The starting design is a nanobody against a DinB-like domain-containing protein, and it sits with all three CDRs on the target.

Target: MEKKAMLKEMEETMTGWTEVLSSFNQEQLNMVPFEGSWTAGQIAKHLIMANFGFLEVLNGTEGETDRPADQKVARIKSDFLDFTTKMQSPDFILPKAIDYDKGILVSNIEELRGKLTEVILSSDLTKTCLAFEMPVYGYFTRWEAIYFVIYHSQRHLNQLKNIAKN

Starting nanobody: EVQLVESGGGLVQPGRSLTLSCAASGFTSDDDVMGWYRQAPGKQRELVAAILFKVTDYIDSVRGRFTISRDNAKNSIYLQMNSLRPEDTALYYCARISINYGIMRIRVYWGQGTQVTVSS

A model of the two together, with the target as the first chain:
Amino acid sequence: MEKKAMLKEMEETMTGWTEVLSSFNQEQLNMVPFEGSWTAGQIAKHLIMANFGFLEVLNGTEGETDRPADQKVARIKSDFLDFTTKMQSPDFILPKAIDYDKGILVSNIEELRGKLTEVILSSDLTKTCLAFEMPVYGYFTRWEAIYFVIYHSQRHLNQLKNIAKN
Amino acid sequence: EVQLVESGGGLVQPGRSLTLSCAASGFTSDDDVMGWYRQAPGKQRELVAAILFKVTDYIDSVRGRFTISRDNAKNSIYLQMNSLRPEDTALYYCARISINYGIMRIRVYWGQGTQVTVSS
Repeated sequence: MEKKAMLKEMEETMTGWTEVLSSFNQEQLNMVPFEGSWTAGQIAKHLIMANFGFLEVLNGTEGETDRPADQKVARIKSDFLDFTTKMQSPDFILPKAIDYDKGILVSNIEELRGKLTEVILSSDLTKTCLAFEMPVYGYFTRWEAIYFVIYHSQRHLNQLKNIAKN
Repeated sequence: EVQLVESGGGLVQPGRSLTLSCAASGFTSDDDVMGWYRQAPGKQRELVAAILFKVTDYIDSVRGRFTISRDNAKNSIYLQMNSLRPEDTALYYCARISINYGIMRIRVYWGQGTQVTVSS
């Protein structure tokens, strides 16, 4: 396990996000691409909120770890990067739609990149994050929580890329 | 909002099986955890089984006997309960377990519940 590999994967993921978001104009960003779907802006906002939430967990209360610090990483990767899982809404209720600003979304992702870099470089990644117990997975070490952020972001990046192809 | 409708409860003898169903309507995110809680008389409601994508988890007392599953085409989750015991008697609730990322807190949305009674 190396912090250098983690940093590279995080940076590539966030760069991929900002590149794909930048390919949308304001109308496309806020357009529902098909019935029952979030807009690209809604997907981006969801990701930004989730990742800032995990930053709070990464900087929160910690404890000792009595297992391999990366024990859950492979399972998280497998689960989140399996794009064969789909969900269809049986009704046509859409998420609350407000117009999102591309510049603000991109700026938020760049802020996330900086803050994640700081945590990766300055923290003991082997400690367990006690501030939040993830449903199904349980408590994460910082190592695992950072990879959760990475793979969750990659899953939504795939979703965003699929919208961009339309 | 999200609506959750449970079915499949009933009165059964020990050792028998039941399948609970839960139909979900309304908007859901791939990130939401779906699950089954139960509340026995005089007890607090407890999470029994949960599913996120294909990943499942169970409390120890039901592991190996209960199976949670999801049918994405029907927007439904199921709980297959095998080898039922009297201590499984409870009101069973389908639940959507949503994470409020802004404050890193869990919010649980409940159905009305379906009664499972296991008696000899």

CDR3 lays hydrophobic side chains across the target's helical surface around Phe54 and the loop carrying Phe132 and Pro135. CDR2 covers target Asp79, Phe80, Val136 and Tyr137, while CDR1 reaches His46 and Arg155. Numbering is sequential along each chain, with no antibody scheme. The structures are modeled, so read every binding effect as a prediction rather than a measurement.

## Mutant 1: F27W/I99F

In CDR1, Phe27 rests against target Trp38 and Pro95; in CDR3, Ile99 meets target Phe132, Met134 and Pro135. Once F27W/I99F is introduced, the predicted interaction weakens sharply. No reliable pose emerges. Both edits add bulk, so crowding is plausible, but either could be responsible.

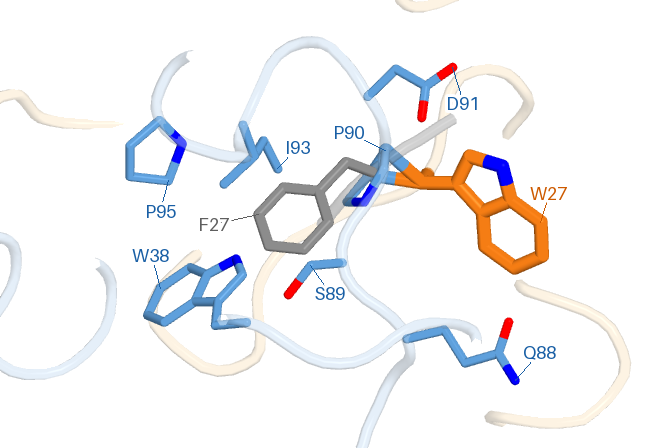
F27W near target Trp38 and Pro95, with the old side chain gray, the new one orange and target residues blue. Throughout, dashed lines are the polar contacts of just the one model drawn; only those that persist from model to model count as bonds in the text.

## Mutant 2: K54L/V55H

In CDR2, Lys54 forms a salt bridge with target Asp82, and Val55 touches target Asp79 and Val136. This mutant is predicted to bind more strongly than the start and becomes the baseline.

Leu54 finds no lasting partner, but His55 lies against target Arg75 and hydrogen-bonds to Asp79, which valine's side chain cannot do. The pose also shifts: binder Asp30 gains a backbone hydrogen bond with target Lys86, while binder Asp31 loses its bonds to target His46, His152 and His156. The new bond to Asp79 may contribute to the gain.

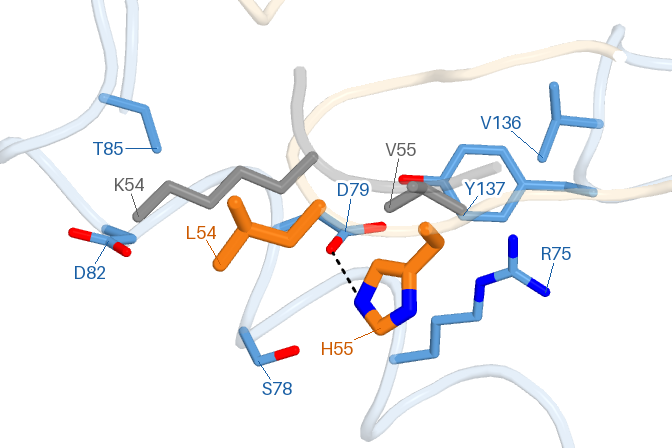
K54L/V55H with target Arg75, Asp79 and Asp82.

## Mutant 3: F27N/M104Q

Phe27 now only grazes the target loop around Ser89, whereas Met104 in CDR3 covers target Gly53, Phe54, Val57 and Phe132. Predicted binding under F27N/M104Q is severely impaired. There is no dependable pose to inspect, though a polar amide would probably suit Met104's greasy patch poorly.

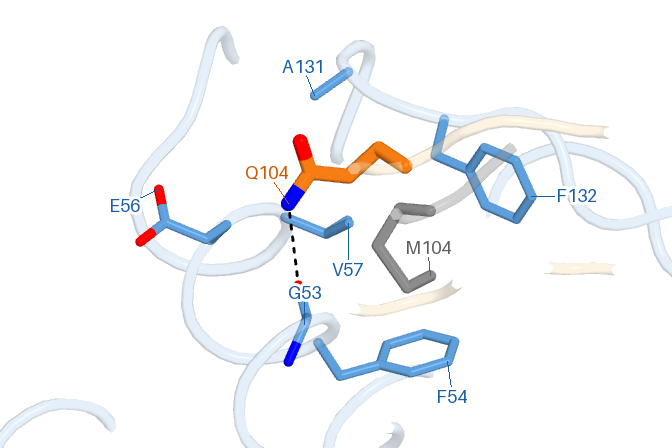
M104Q with target Gly53, Phe54, Val57 and Phe132.

## Mutant 4: R96H/Y101A

Both positions are in CDR3. Arg96 pairs with target Asp91 and touches Phe92, and Tyr101 lies against target His46, Ala50 and Phe54. With these edits, the modeled interaction becomes much weaker, and the binder has no convincing placement. Losing the salt bridge, the aromatic surface or both could explain it.

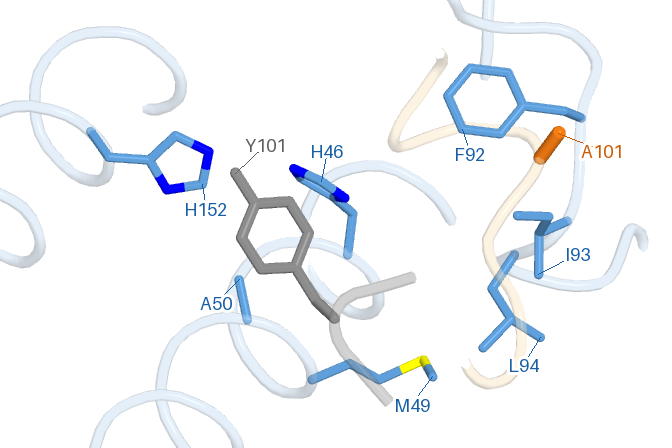
Y101A laid onto the earlier design's pose, near target His46, Met49 and Ala50.

## Mutant 5: L54K

Leu54 has no steady contact with the target, and this edit restores the starting lysine. The mutant is predicted to bind more strongly and becomes the baseline, leaving V55H as the only change from the start. Lys54 has no steady partner either, so the contacts do not explain the gain.

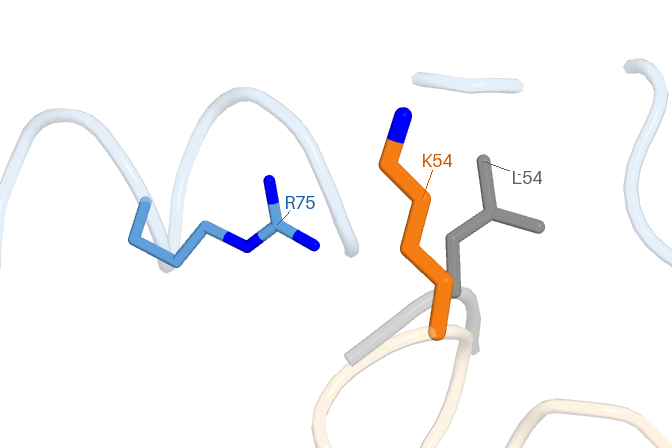
L54K with target Arg75.

## Mutant 6: F53L

Phe53 in CDR2 sits against target Asp79, Phe80 and Arg155. Computed binding under F53L is impaired. Leucine keeps Asp79 and Phe80 but loses Arg155, and the pose shifts, with binder Asp30 leaving target Thr85 to pair with that arginine. The larger, flat ring probably fits between a phenylalanine and an arginine better than leucine does.

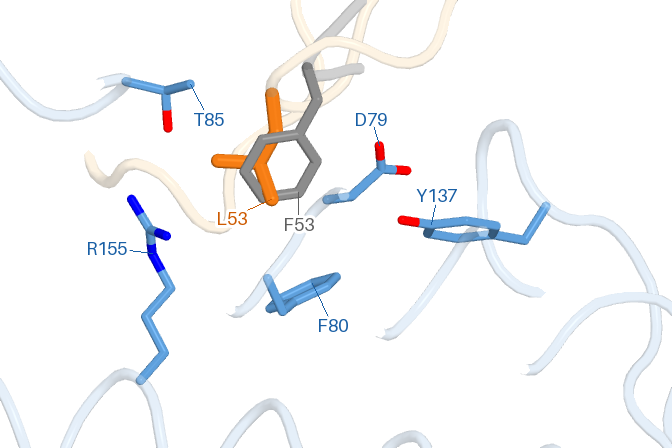
F53L with target Asp79, Phe80 and Arg155.

## Mutant 7: D30Q/R96W

Asp30 in CDR1 touches target Thr85 and hydrogen-bonds to the Lys86 backbone, while Arg96 leans on target Phe92. Once both edits are in, the predicted interaction weakens. Gln30 keeps Thr85 but loses the hydrogen bonds, and Trp96 moves to target Pro90 and Ile93. Binder Lys54 regains its salt bridge to target Asp82, apparently without making up for the losses.

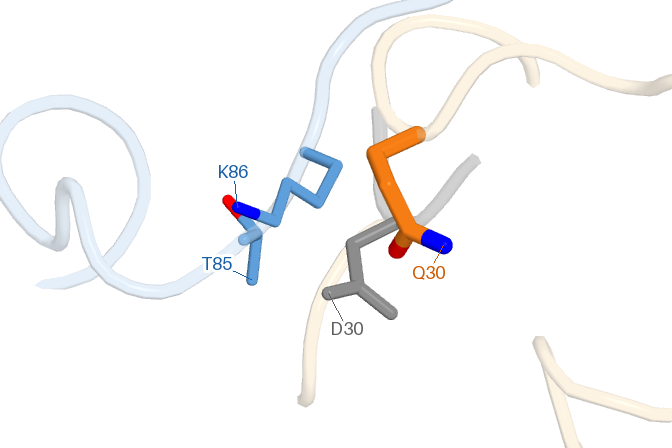
D30Q with target Thr85 and Lys86.

## Mutant 8: F53K/I106M

Phe53 contacts target Asp79, Phe80 and Arg155, and Ile106 in CDR3 rests on target Phe132 and Pro135. This mutant is expected to bind far more weakly than the baseline, and its pose is uncertain. Lysine removes the ring and would put positive charge near Arg155, a plausible penalty that cannot be separated from the effect of I106M.

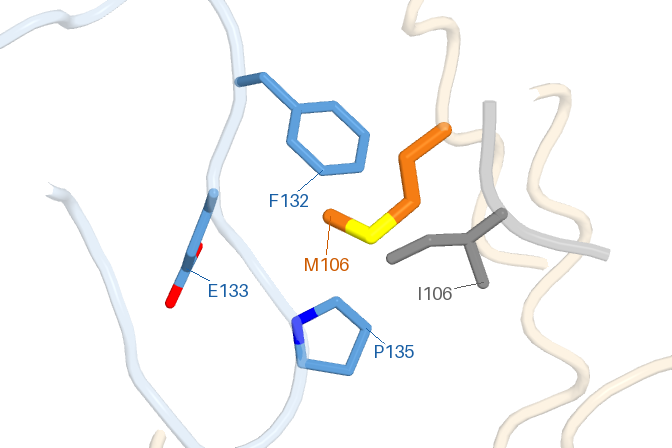
I106M with target Phe132, Glu133 and Pro135.

## Mutant 9: D30N/M104N

Asp30 holds the target loop at Thr85 and Lys86, and Met104 covers the patch around target Phe54 and Val57. Under D30N/M104N, predicted binding falls steeply, with no trustworthy pose. As in mutant 3, position 104 turns polar, but again a second edit may share the blame.

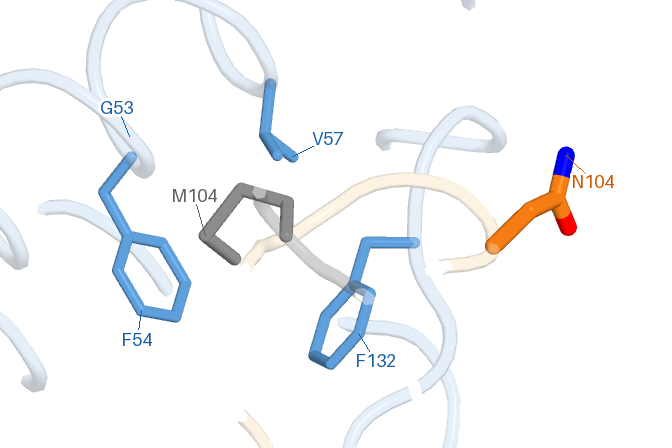
M104N laid onto the earlier design's pose, near target Phe54, Val57 and Phe132.

## Mutant 10: K54F/S98P

Lys54 has no stable target partner, and Ser98 in CDR3 just brushes target Ile93. With K54F/S98P introduced, the modeled interaction weakens greatly and no clear pose remains. Direct contacts offer little explanation. Proline might distort CDR3 beside Ile99, or position 54 might disfavor hydrophobic residues, as the leucine comparison suggests.

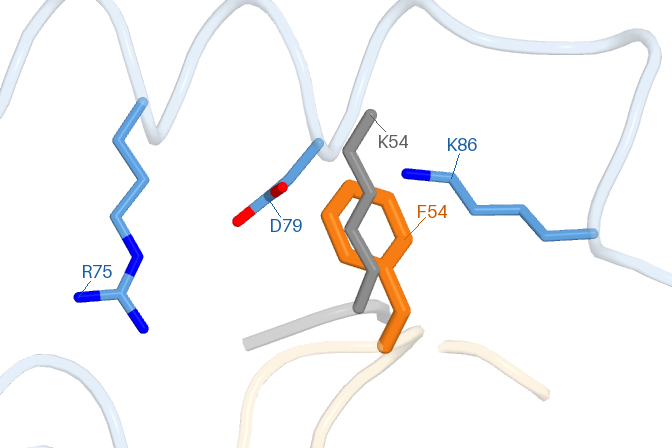
K54F with target Arg75, Asp79 and Lys86.

## Mutant 11: H55R/S98V

His55 touches target Arg75 and hydrogen-bonds to Asp79, while Ser98 skims target Ile93. This mutant is predicted to bind more strongly, and both edits enter the baseline.

Arg55 forms a salt bridge with Asp79 and extends along target Val136 and Tyr137, despite the like charge of nearby Arg75. Binder Asp31 and Asp57 also pick up target Met87 and Val136, respectively. Arginine's reach and charge offer a reasonable explanation, although Val98, which makes no steady contact, could help by shaping CDR3.

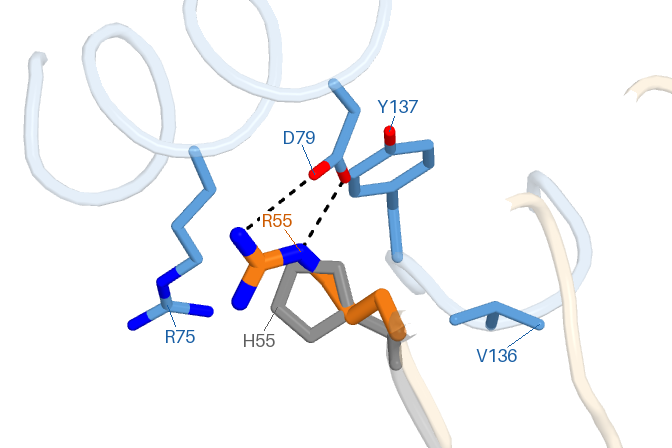
H55R with target Arg75, Asp79, Val136 and Tyr137.

## Mutant 12: L52N

Leu52 in CDR2 nestles against target Val136 and Tyr137. Predicted binding under L52N is heavily impaired. Asn52 keeps only Val136, and CDR1 loses contacts with target Thr85 and Lys86 while gaining others with His46 and Arg155. Since asparagine is not much smaller than leucine, this site probably needs a nonpolar surface.

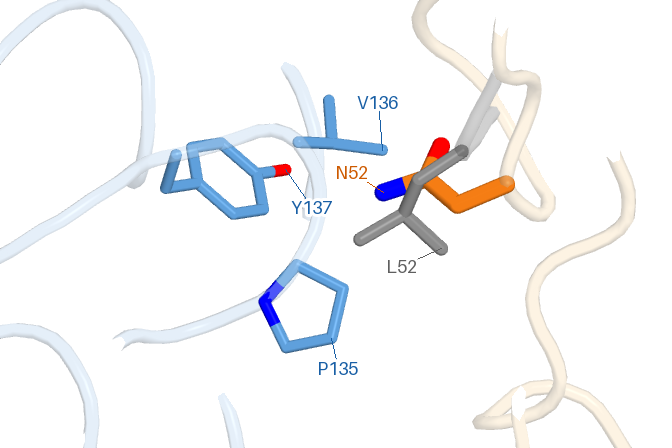
L52N with target Pro135, Val136 and Tyr137.

## Mutant 13: D57N/M104D

Asp57 in CDR2 touches target Val136, and Met104 spans target Gly53, Phe54, Val57 and Phe132. Once D57N/M104D is introduced, the computed interaction weakens drastically. The pose shifts, Asn57 hardly reaches Val136, and Asp104 makes no lasting contact. Burying a carboxylate on that patch is probably costly, consistent with the other polar replacements, though none was tested alone.

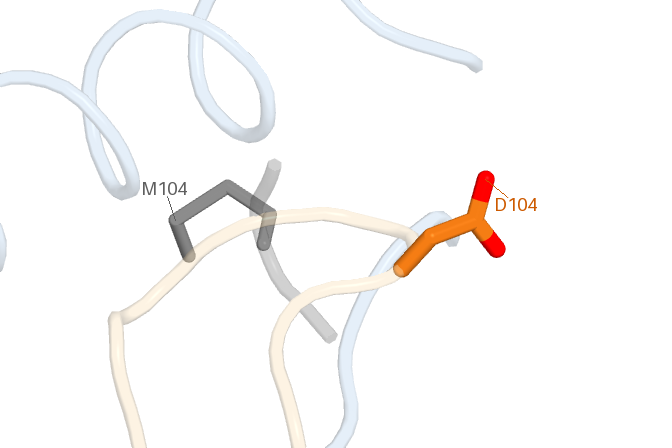
M104D with the old binder laid onto the new pose and no target residue close enough to draw.

## Mutant 14: R55Q/R105K

Arg55 pairs with target Asp79 and touches Arg75, Val136 and Tyr137, while Arg105 in CDR3 only grazes target Phe132. This mutant is predicted to bind about as strongly as the baseline, which stays unchanged. Gln55 hydrogen-bonds to Asp79, and Lys105 remains peripheral. Relief from repulsion by Arg75 may offset the lost salt bridge and loop contacts.

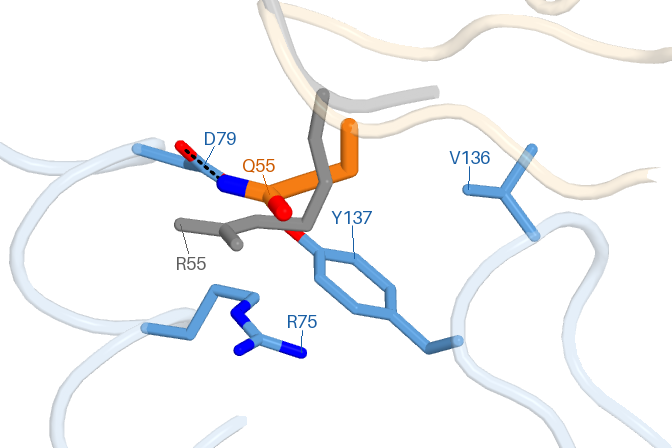
R55Q with target Arg75, Asp79, Val136 and Tyr137.

## Mutant 15: Y101P

Tyr101 lays its ring against target His46, Ala50 and Phe54. Modeled binding under Y101P is much poorer. Proline touches target Met49, Ala50 and Leu94 but misses His46 and Phe54, and CDR1 loses its hydrogen bonds to target Lys86. Both the missing aromatic ring and the constrained backbone may matter.

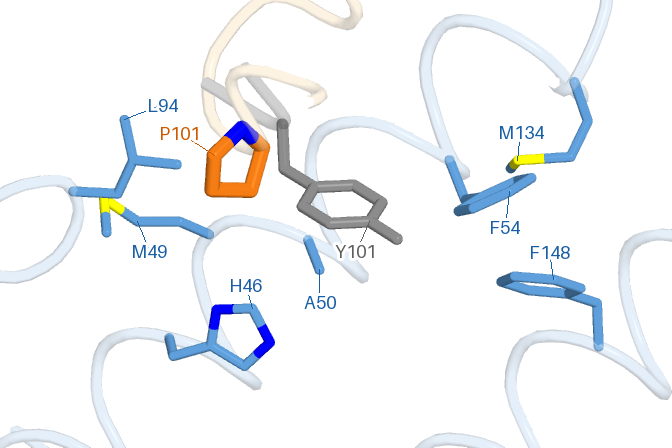
Y101P with target His46, Met49, Ala50, Phe54 and Leu94.

## Mutant 16: D30A/R55V

Asp30 bonds to the target's Lys86 backbone, and Arg55 bridges to target Asp79. With D30A/R55V in place, the predicted interaction weakens substantially. Ala30 retains the backbone-to-backbone bond but loses the side-chain one. Val55 still touches target Arg75, Asp79 and Val136, without the salt bridge. Each edit removes a polar interaction, and a new bridge from binder Arg96 to target Asp91 apparently does not compensate.

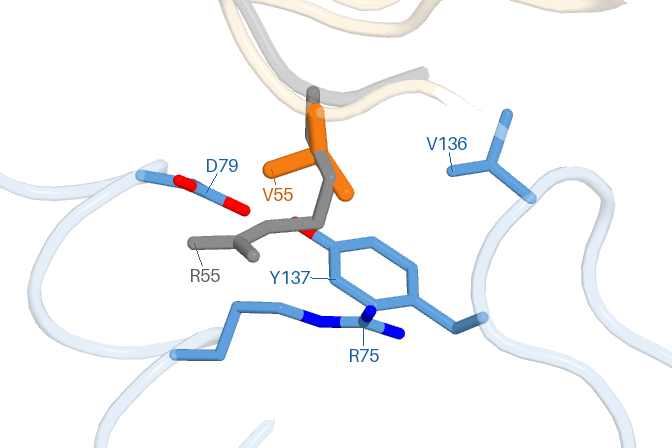
R55V with target Arg75, Asp79, Val136 and Tyr137.

## Mutant 17: R55S/I106A

Arg55 reaches from target Arg75 and Asp79 to Val136 and Tyr137, and Ile106 sits on target Phe132 and Pro135. This mutant is expected to bind about as strongly as the baseline and is not carried forward. Ser55 hydrogen-bonds to Asp79, while Ala106 only brushes Phe132. This suggests that bonding to Asp79 matters more than size at 55, and that Ile106's bulk is dispensable in this combination.

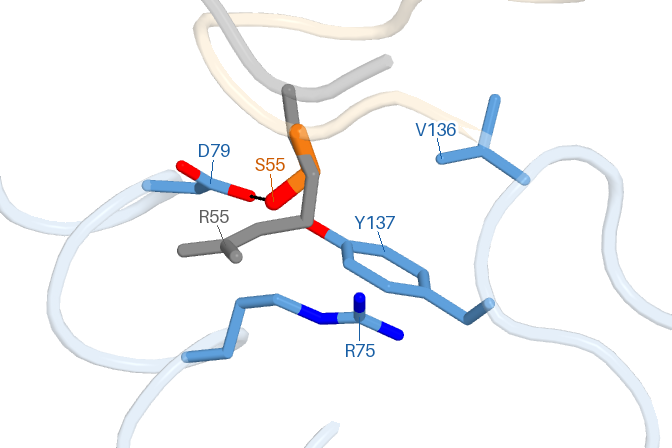
R55S with target Arg75, Asp79, Val136 and Tyr137.

## The resulting design

Mutant 11 is the best overall, differing from the start by V55R/S98V. It is predicted to bind far better than the start, and its interface is modeled with confidence.

Final nanobody: EVQLVESGGGLVQPGRSLTLSCAASGFTSDDDVMGWYRQAPGKQRELVAAILFKRTDYIDSVRGRFTISRDNAKNSIYLQMNSLRPEDTALYYCARIVINYGIMRIRVYWGQGTQVTVSS

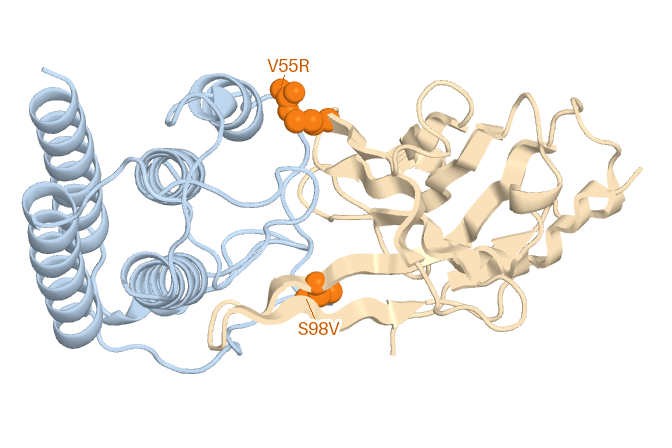
The whole final complex, with the target pale blue, the binder pale orange and the V55R/S98V side chains as orange spheres.

## What this target wants

The predictions favor a hydrophobic center built from CDR2 and CDR3. Single edits support leucine at binder position 52 against target Val136 and Tyr137, an aromatic ring at 53 against Phe80 and Arg155, and tyrosine at 101 against His46, Ala50 and Phe54. Paired edits suggest, less directly, keeping binder Met104 on the patch around target Val57 and binder Ile99 against the Phe132 loop.

Around that center, they favor polar anchors. Binder position 55 does best with a side chain that can bond to target Asp79: arginine serves, and glutamine and serine perform comparably in the pairs tested. Binder Asp30 suits the target's Lys86 backbone, and lysine is preferred over leucine at binder position 54.

The changes to avoid, on these predictions, are polar residues at 52 or 104, loss of the rings at 53 or 101, and probably proline at the tested CDR3 positions.